# Substitutions in a nanobody against KhpA

The target was the bacterial RNA-binding protein KhpA.

Target sequence: MEDAMLEFIEQAIKLLVDKPDEVNVDVVETEQRLIYELTVGEGDYGKVIGKQGRNISALRTLVFAINAKEGGKRARLDVID

Starting nanobody, numbered sequentially along the chain: QVQLVESGGGLVQPGGSLRLSCVDSRSLFDIYESNWYRQAPGKERELVAALLDNDFTWYADSVKGRFTISRDNAKNTVYLQMRDLKPEDTAVYYCNLESWFSSADDPWGQGTQVTVSS

This is the structural model for those sequences.
Amino acid sequence: MEDAMLEFIEQAIKLLVDKPDEVNVDVVETEQRLIYELTVGEGDYGKVIGKQGRNISALRTLVFAINAKEGGKRARLDVID
Amino acid sequence: QVQLVESGGGLVQPGGSLRLSCVDSRSLFDIYESNWYRQAPGKERELVAALLDNDFTWYADSVKGRFTISRDNAKNTVYLQMRDLKPEDTAVYYCNLESWFSSADDPWGQGTQVTVSS
Repeated sequence: MEDAMLEFIEQAIKLLVDKPDEVNVDVVETEQRLIYELTVGEGDYGKVIGKQGRNISALRTLVFAINAKEGGKRARLDVID
Repeated sequence: QVQLVESGGGLVQPGGSLRLSCVDSRSLFDIYESNWYRQAPGKERELVAALLDNDFTWYADSVKGRFTISRDNAKNTVYLQMRDLKPEDTAVYYCNLESWFSSADDPWGQGTQVTVSS
């Protein structure tokens, strides 16, 4: 399944973490939502969040903007710990 | 049970203003994203405004500069302030709130009718 949002999230996170080979993004679809579930390798969770949450906040903002412009179900980015 | 109620619609002349309200019986503390949609007769429902919890907003081009989405956590309410209304804004308006902790999709509410006519 081609999913440009999934690829965007995956590639952005791979650039932020120490273990890019352990990055995984799954999509969970409900009736009203698309949930992008991100997992990362041990020790990388803090790299995804970033200082004061700045990395995850920026990524969520871009996911929000891209999804809103494209339409369809509302997307949400969850970081699975 | 009643979970989400839109209100504040009505009949207004072109150029007029209305403020829509969206009240949810659940707390807004954990709302990830707040959205307003509209649906005109015979058309698909379309997103017109969205608010991410960090105050980032998005607006459809057709309403940009005229509509403002906001929230008041103390009143557990999300608003859509509409200004310079045009006949093409005539629609039923629905809100949709996304929570981090919601276990299931919420059904759409009845919405609130906005009619703009001279």

All structures and binding outcomes here were computed, and none was measured experimentally.

## 1. D105N/D106W

Two CDR3 aspartates were replaced. Asp105 had formed a salt bridge with target Arg33 and hydrogen bonds to Thr30 and the Gln32 backbone, while the Asp106 backbone had bonded to target Gln32. Upon D105N/D106W, the complex was predicted to form far less readily. No reliable pose emerged. Lost charge or added bulk may have been responsible, but the substitutions could not be judged separately.

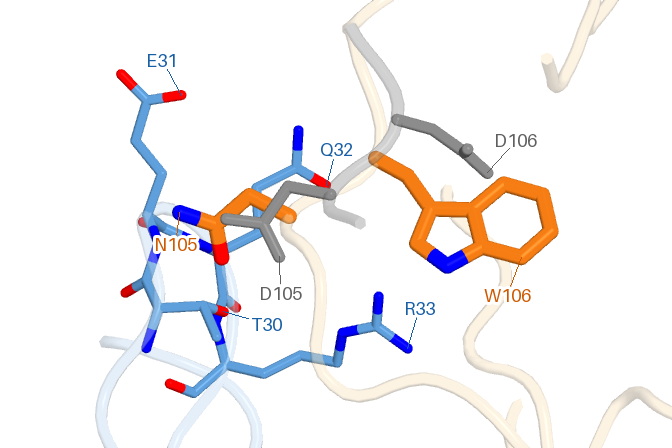
D105N/D106W beside target Thr30 to Arg33, with old side chains gray, new ones orange and target residues blue. The close-ups each come from a single predicted structure, whose polar contacts are dashed; the text counts only contacts that most of the models share.

## 2. F101G

Phe101 in CDR3 had made no consistent contact with KhpA. F101G left the nanobody a stronger predicted binder, and this variant became the current lead. Gly101 made no lasting contact either, so any benefit was probably indirect, perhaps through a more flexible loop.

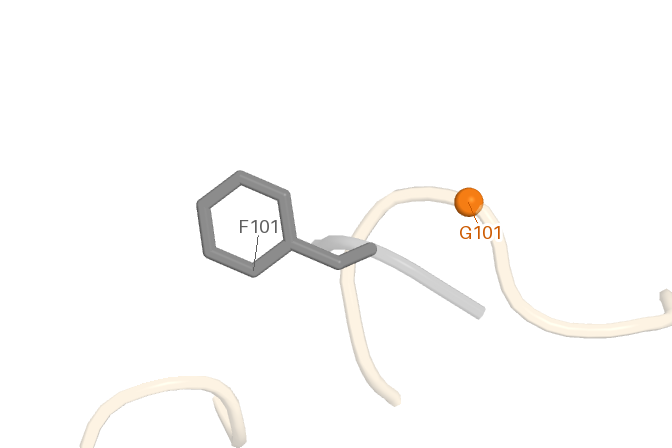
F101G, with no target residue near enough to draw.

## 3. A50R

Ala50 in CDR2 had packed against target Phe64. The predicted effect of A50R on binding was strongly negative. The variant could not be placed with confidence, plausibly because a long, charged side chain did not fit where a methyl group had met the aromatic ring.

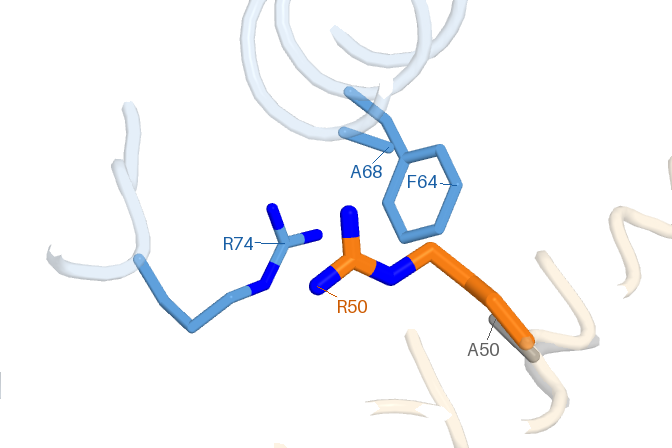
A50R near target Phe64, Ala68 and Arg74.

## 4. A104P

Ala104 in CDR3 had only grazed target Arg33, Ile35 and Arg76. Put simply, A104P was predicted to make the binder stick more tightly, and it joined F101G in the current lead. Pro104 packed against those same residues, and binder Ser102 and Trp108 gained hydrogen bonds to target Arg76 and Gln32, respectively. The proline ring probably filled the space better while stiffening the loop.

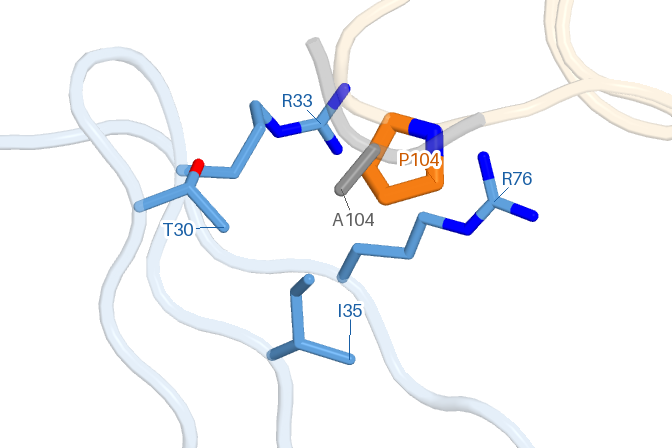
A104P with target Thr30, Arg33, Ile35 and Arg76.

## 5. F56L

Phe56 in CDR2 had rested on Thr61 and Phe64 of a target helix. In the F56L variant, predicted recognition of the target was far poorer. No dependable pose was found. Leucine is also hydrophobic, which suggested that the size or flat face of the ring mattered.

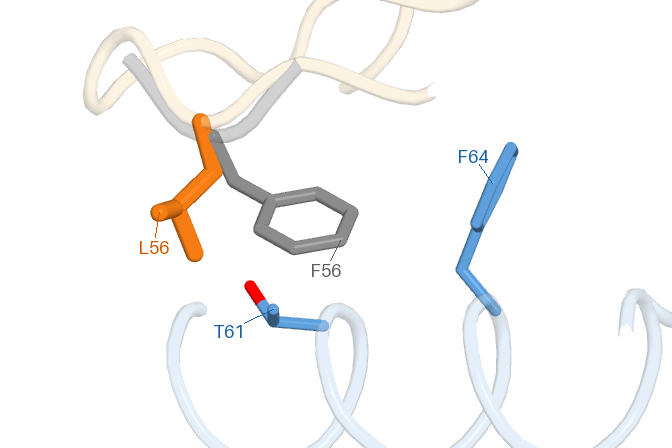
F56L beside target Thr61 and Phe64.

## 6. A50G/D105S

In the current lead, CDR2 Ala50 lay against target Phe64, and CDR3 Asp105 touched and hydrogen-bonded to target Thr30. From what the model said, A50G/D105S likely diminished binding greatly. Gly50 only brushed target Phe64, which also lost contact with binder Leu47, and Ser105 scarcely reached target Gln32. Shortening the side chains seemed to loosen two separate patches, though neither substitution could be singled out.

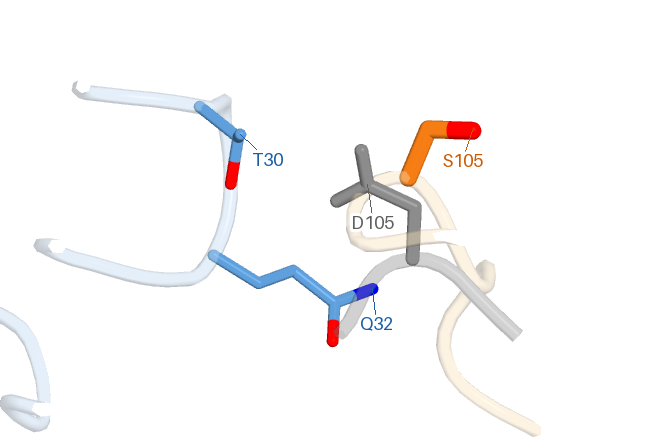
D105S with target Thr30 and Gln32.

## 7. E33Y/P104H

Binder Glu33 in CDR1 had packed against target Phe64, and CDR3 Pro104 against target Arg33, Ile35 and Arg76. Upon E33Y/P104H, the modelled complex formed less readily. Tyr33 kept the Phe64 contact and bonded to the backbone of target Arg60, while His104 offered only a backbone hydrogen bond to target Arg33. Losing the proline's packing may have outweighed the new bonds, but removing the glutamate's charge could also have contributed.

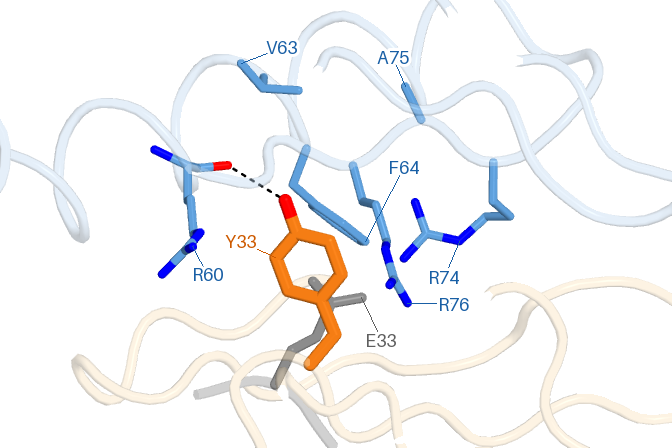
E33Y among target residues including Arg60, Phe64, Arg74 and Arg76.

## 8. N54F

Asn54 in CDR2 had hydrogen-bonded to target Thr61. N54F left the nanobody about as good a binder in the prediction, and it was not kept. Phe54 and its neighbor Asp53 now packed against target Ser57, which may have offset the lost bond.

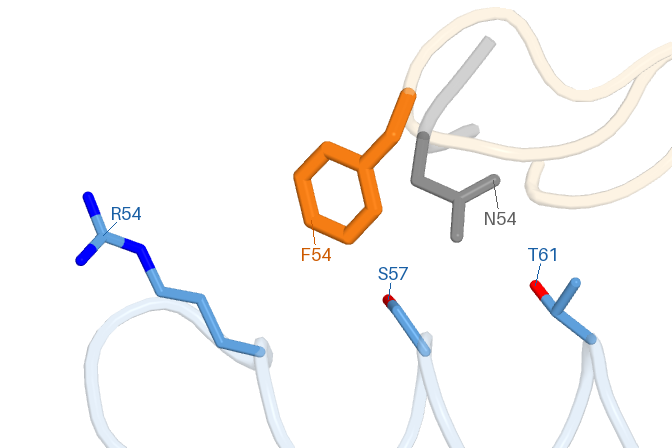
Binder substitution N54F near target Arg54, Ser57 and Thr61.

## 9. S103L/D105L

Within CDR3, Ser103 had lightly touched target Arg76, and Asp105 had bonded to target Thr30. The computed effect of S103L/D105L on binding was strongly negative. Leu103 still only skimmed Arg76, and Leu105 held no stable contact. The pair apparently gave up a polar interaction without earning hydrophobic packing in return.

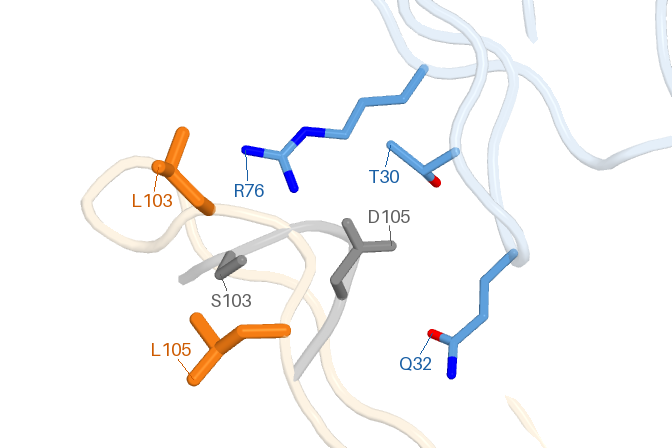
S103L/D105L with target Thr30, Gln32 and Arg76.

## 10. A50P/F56W

Ala50 and Phe56 in CDR2 had both contacted target Phe64, with Phe56 also covering target Thr61. Put simply, A50P/F56W was expected to make the binder stick far less tightly. The pose was too uncertain to assign contacts. Proline may have distorted the backbone, or tryptophan may have crowded the target helix.

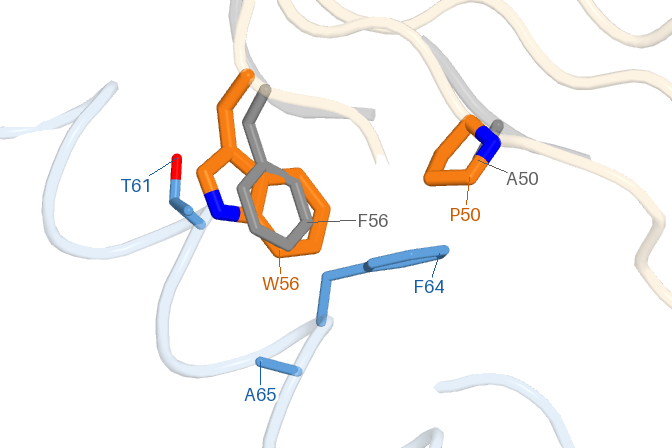
A50P/F56W beside target Thr61, Phe64 and Ala65.

## 11. W100I

Trp100 in CDR3 had leaned on Ile49, in a helix of the target. In the W100I variant, modelled recognition of KhpA was much poorer. No convincing binding arrangement remained, suggesting that a smaller, branched side chain could not replace the broad indole surface.

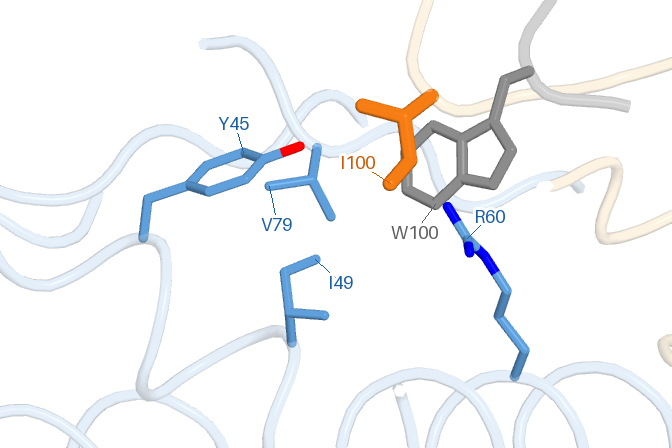
W100I with target Tyr45, Ile49, Arg60 and Val79.

## 12. S99N

Ser99 in CDR3 had made only glancing contact with target Arg76. According to the model, S99N likely had little effect on binding, and the current lead stayed. Asn99 had no persistent partner, consistent with a peripheral position. Binder Ser102 and Trp108 lost hydrogen bonds, perhaps balanced by new ones from Asp105 to the backbone of target Glu31 and Gln32.

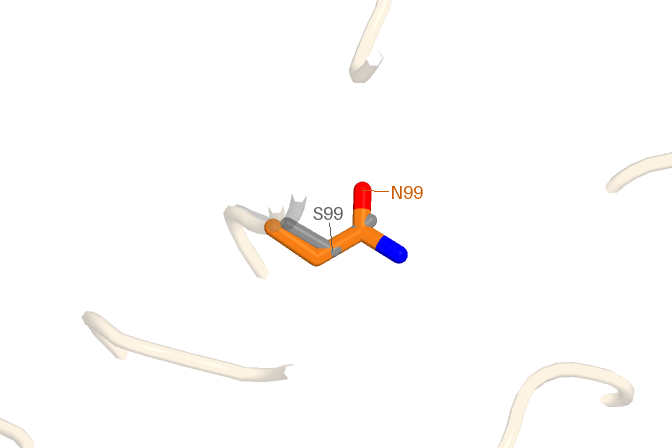
S99N, with no target residue close enough to show.

## 13. Y32E

Tyr32 in CDR1 had packed against target Arg60 and bonded to target Arg76. Upon Y32E, the complex was predicted to form about as readily, and the substitution was not adopted. Despite its charge, Glu32 engaged neither arginine steadily. Gains elsewhere may have compensated, including a salt bridge from binder Glu33 to target Arg33.

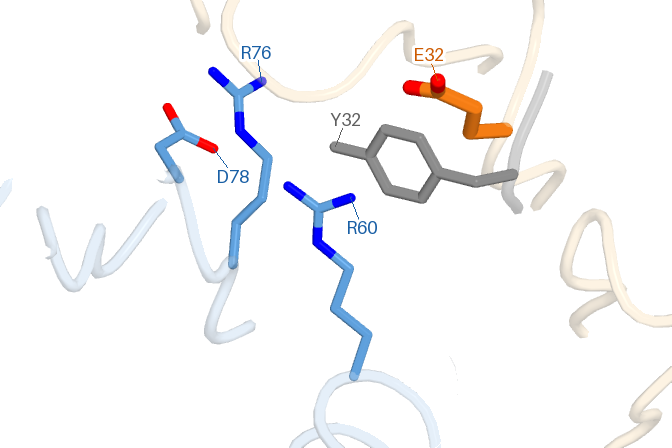
Y32E near target Arg60, Arg76 and Asp78.

## 14. D53I/N54G

Asp53 and Asn54 in CDR2 had hydrogen-bonded to target Ser57 and Thr61, respectively. D53I/N54G left the nanobody a far weaker predicted binder. It had no trustworthy pose. Since N54F had been tolerated, the Thr61 bond alone was an unlikely explanation. Removing both polar groups, or reshaping the loop, was more plausible.

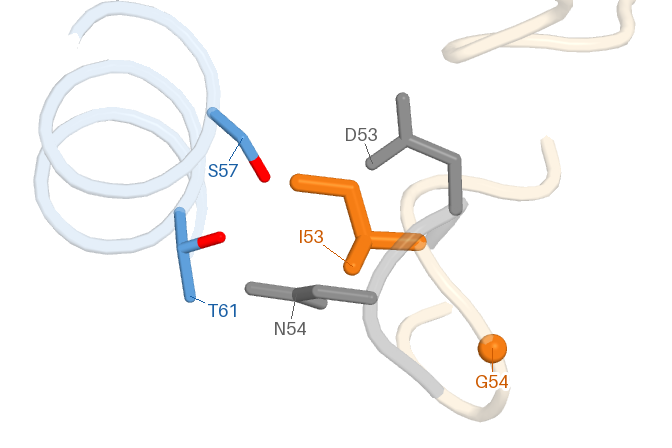
D53I/N54G beside target Ser57 and Thr61.

## 15. N54R/P104G

CDR2 Asn54 had bonded to target Thr61, and CDR3 Pro104 had nestled against target Arg33, Ile35 and Arg76. The modelled effect of N54R/P104G on binding was strongly negative. Neither new residue kept a steady hold on KhpA. The loss of proline's packing and rigidity offered an explanation consistent with variant 4, although the arginine may have had its own cost.

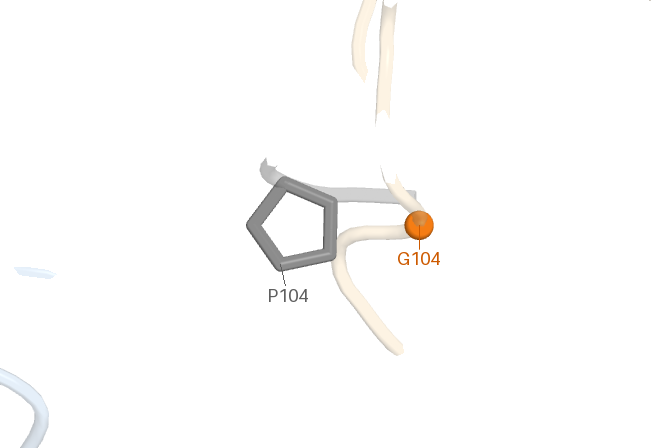
P104G, with no target residue within drawing range.

## 16. D105E

Asp105 in CDR3 had both packed against and bonded to target Thr30. Put simply, D105E made the binder stick less tightly in the prediction. Glu105 kept the Thr30 bond and added one to the backbone of target Glu31, but the Thr30 packing went, as did bonds from binder Ser102 and Trp108. Variant 12 had tolerated those losses, so the contacts did not clearly explain the result. With charge unchanged, side-chain length probably mattered.

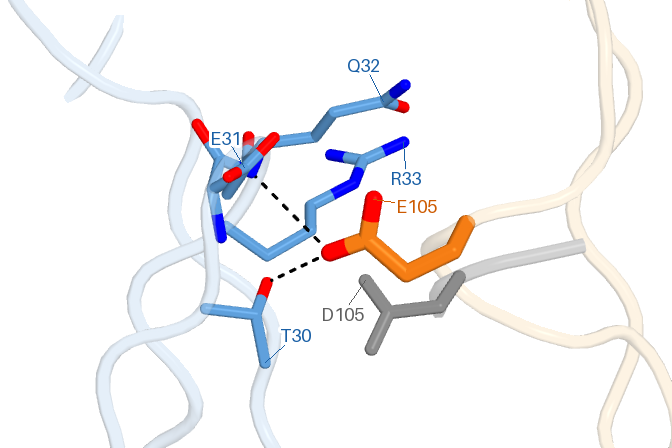
D105E alongside target Thr30 to Arg33.

## 17. D55G/S102G

Asp55 in CDR2 had lacked a regular target contact, while Ser102 in CDR3 had bonded to target Arg76 through both backbone and side chain. In the D55G/S102G variant, predicted recognition was better, making it the current lead. Gly55 remained out of steady contact, and Gly102 kept the backbone bond. Binder Asp105 gained packing and a backbone hydrogen bond with target Glu31 despite their like charges, while Pro104 lost its packing against Arg76. The glycines may have let the loops settle more comfortably, but neither was tested alone.

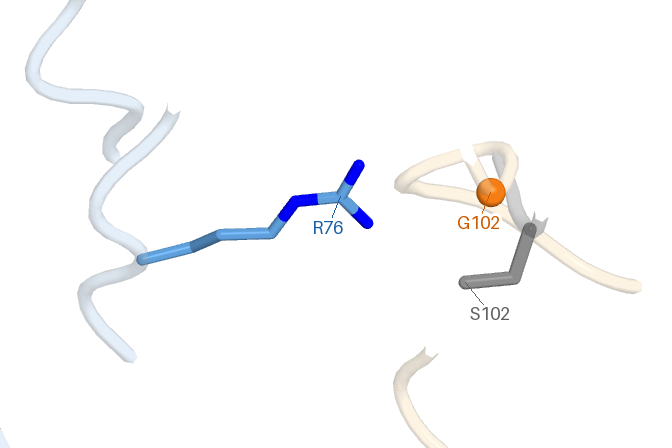
S102G next to target Arg76.

## What the predictions favored

The best design was variant 17, carrying D55G/F101G/S102G/A104P. It had a confidently modelled interface and was predicted to bind far better than the starting nanobody.

Final sequence: QVQLVESGGGLVQPGGSLRLSCVDSRSLFDIYESNWYRQAPGKERELVAALLDNGFTWYADSVKGRFTISRDNAKNTVYLQMRDLKPEDTAVYYCNLESWGGSPDDPWGQGTQVTVSS

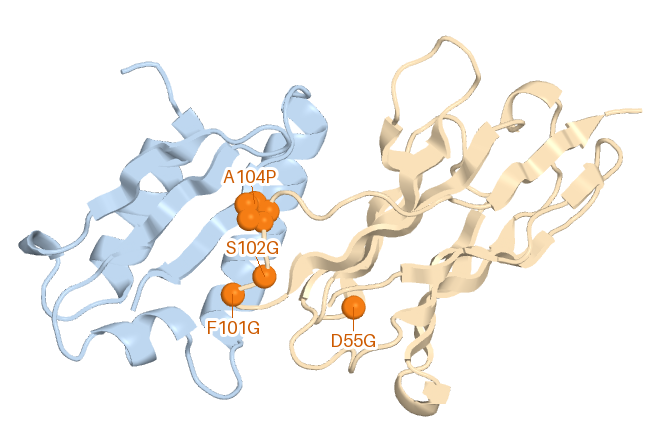
The final complex, with KhpA pale blue, the nanobody pale orange and the side chains changed from the start as orange spheres.

The predictions favored a close-fitting, mostly hydrophobic surface around target Phe64, built from binder Glu33, Leu47, Ala50, Leu52, Phe56 and Trp58. Of the residues tried, small alanine suited position 50 and aromatic phenylalanine position 56. A large aromatic, Trp100, covered target Ile49, Ile56 and Arg60, while polar Asp53 and Asn54 bonded to target Ser57 and Thr61.

Acidic binder residues met the target's arginines, Glu33 pairing with Arg74 and Glu98 with Arg33 and Arg76. CDR3 did best with glycine at 101, proline at 104 against target Arg33 and Ile35, and a short aspartate at 105 along the target's Thr30 to Gln32 loop. Glycines at binder positions 55 and 102 were favored as a pair.

Binder positions 32, 54 and 99 each tolerated a substitution without gain. The predictions argued against a bulky, charged residue at 50, smaller aliphatic residues at 56 or 100, and a longer acid at 105. Every paired change that removed Ala50, Asp53, Pro104 or Asp105 was also disfavored.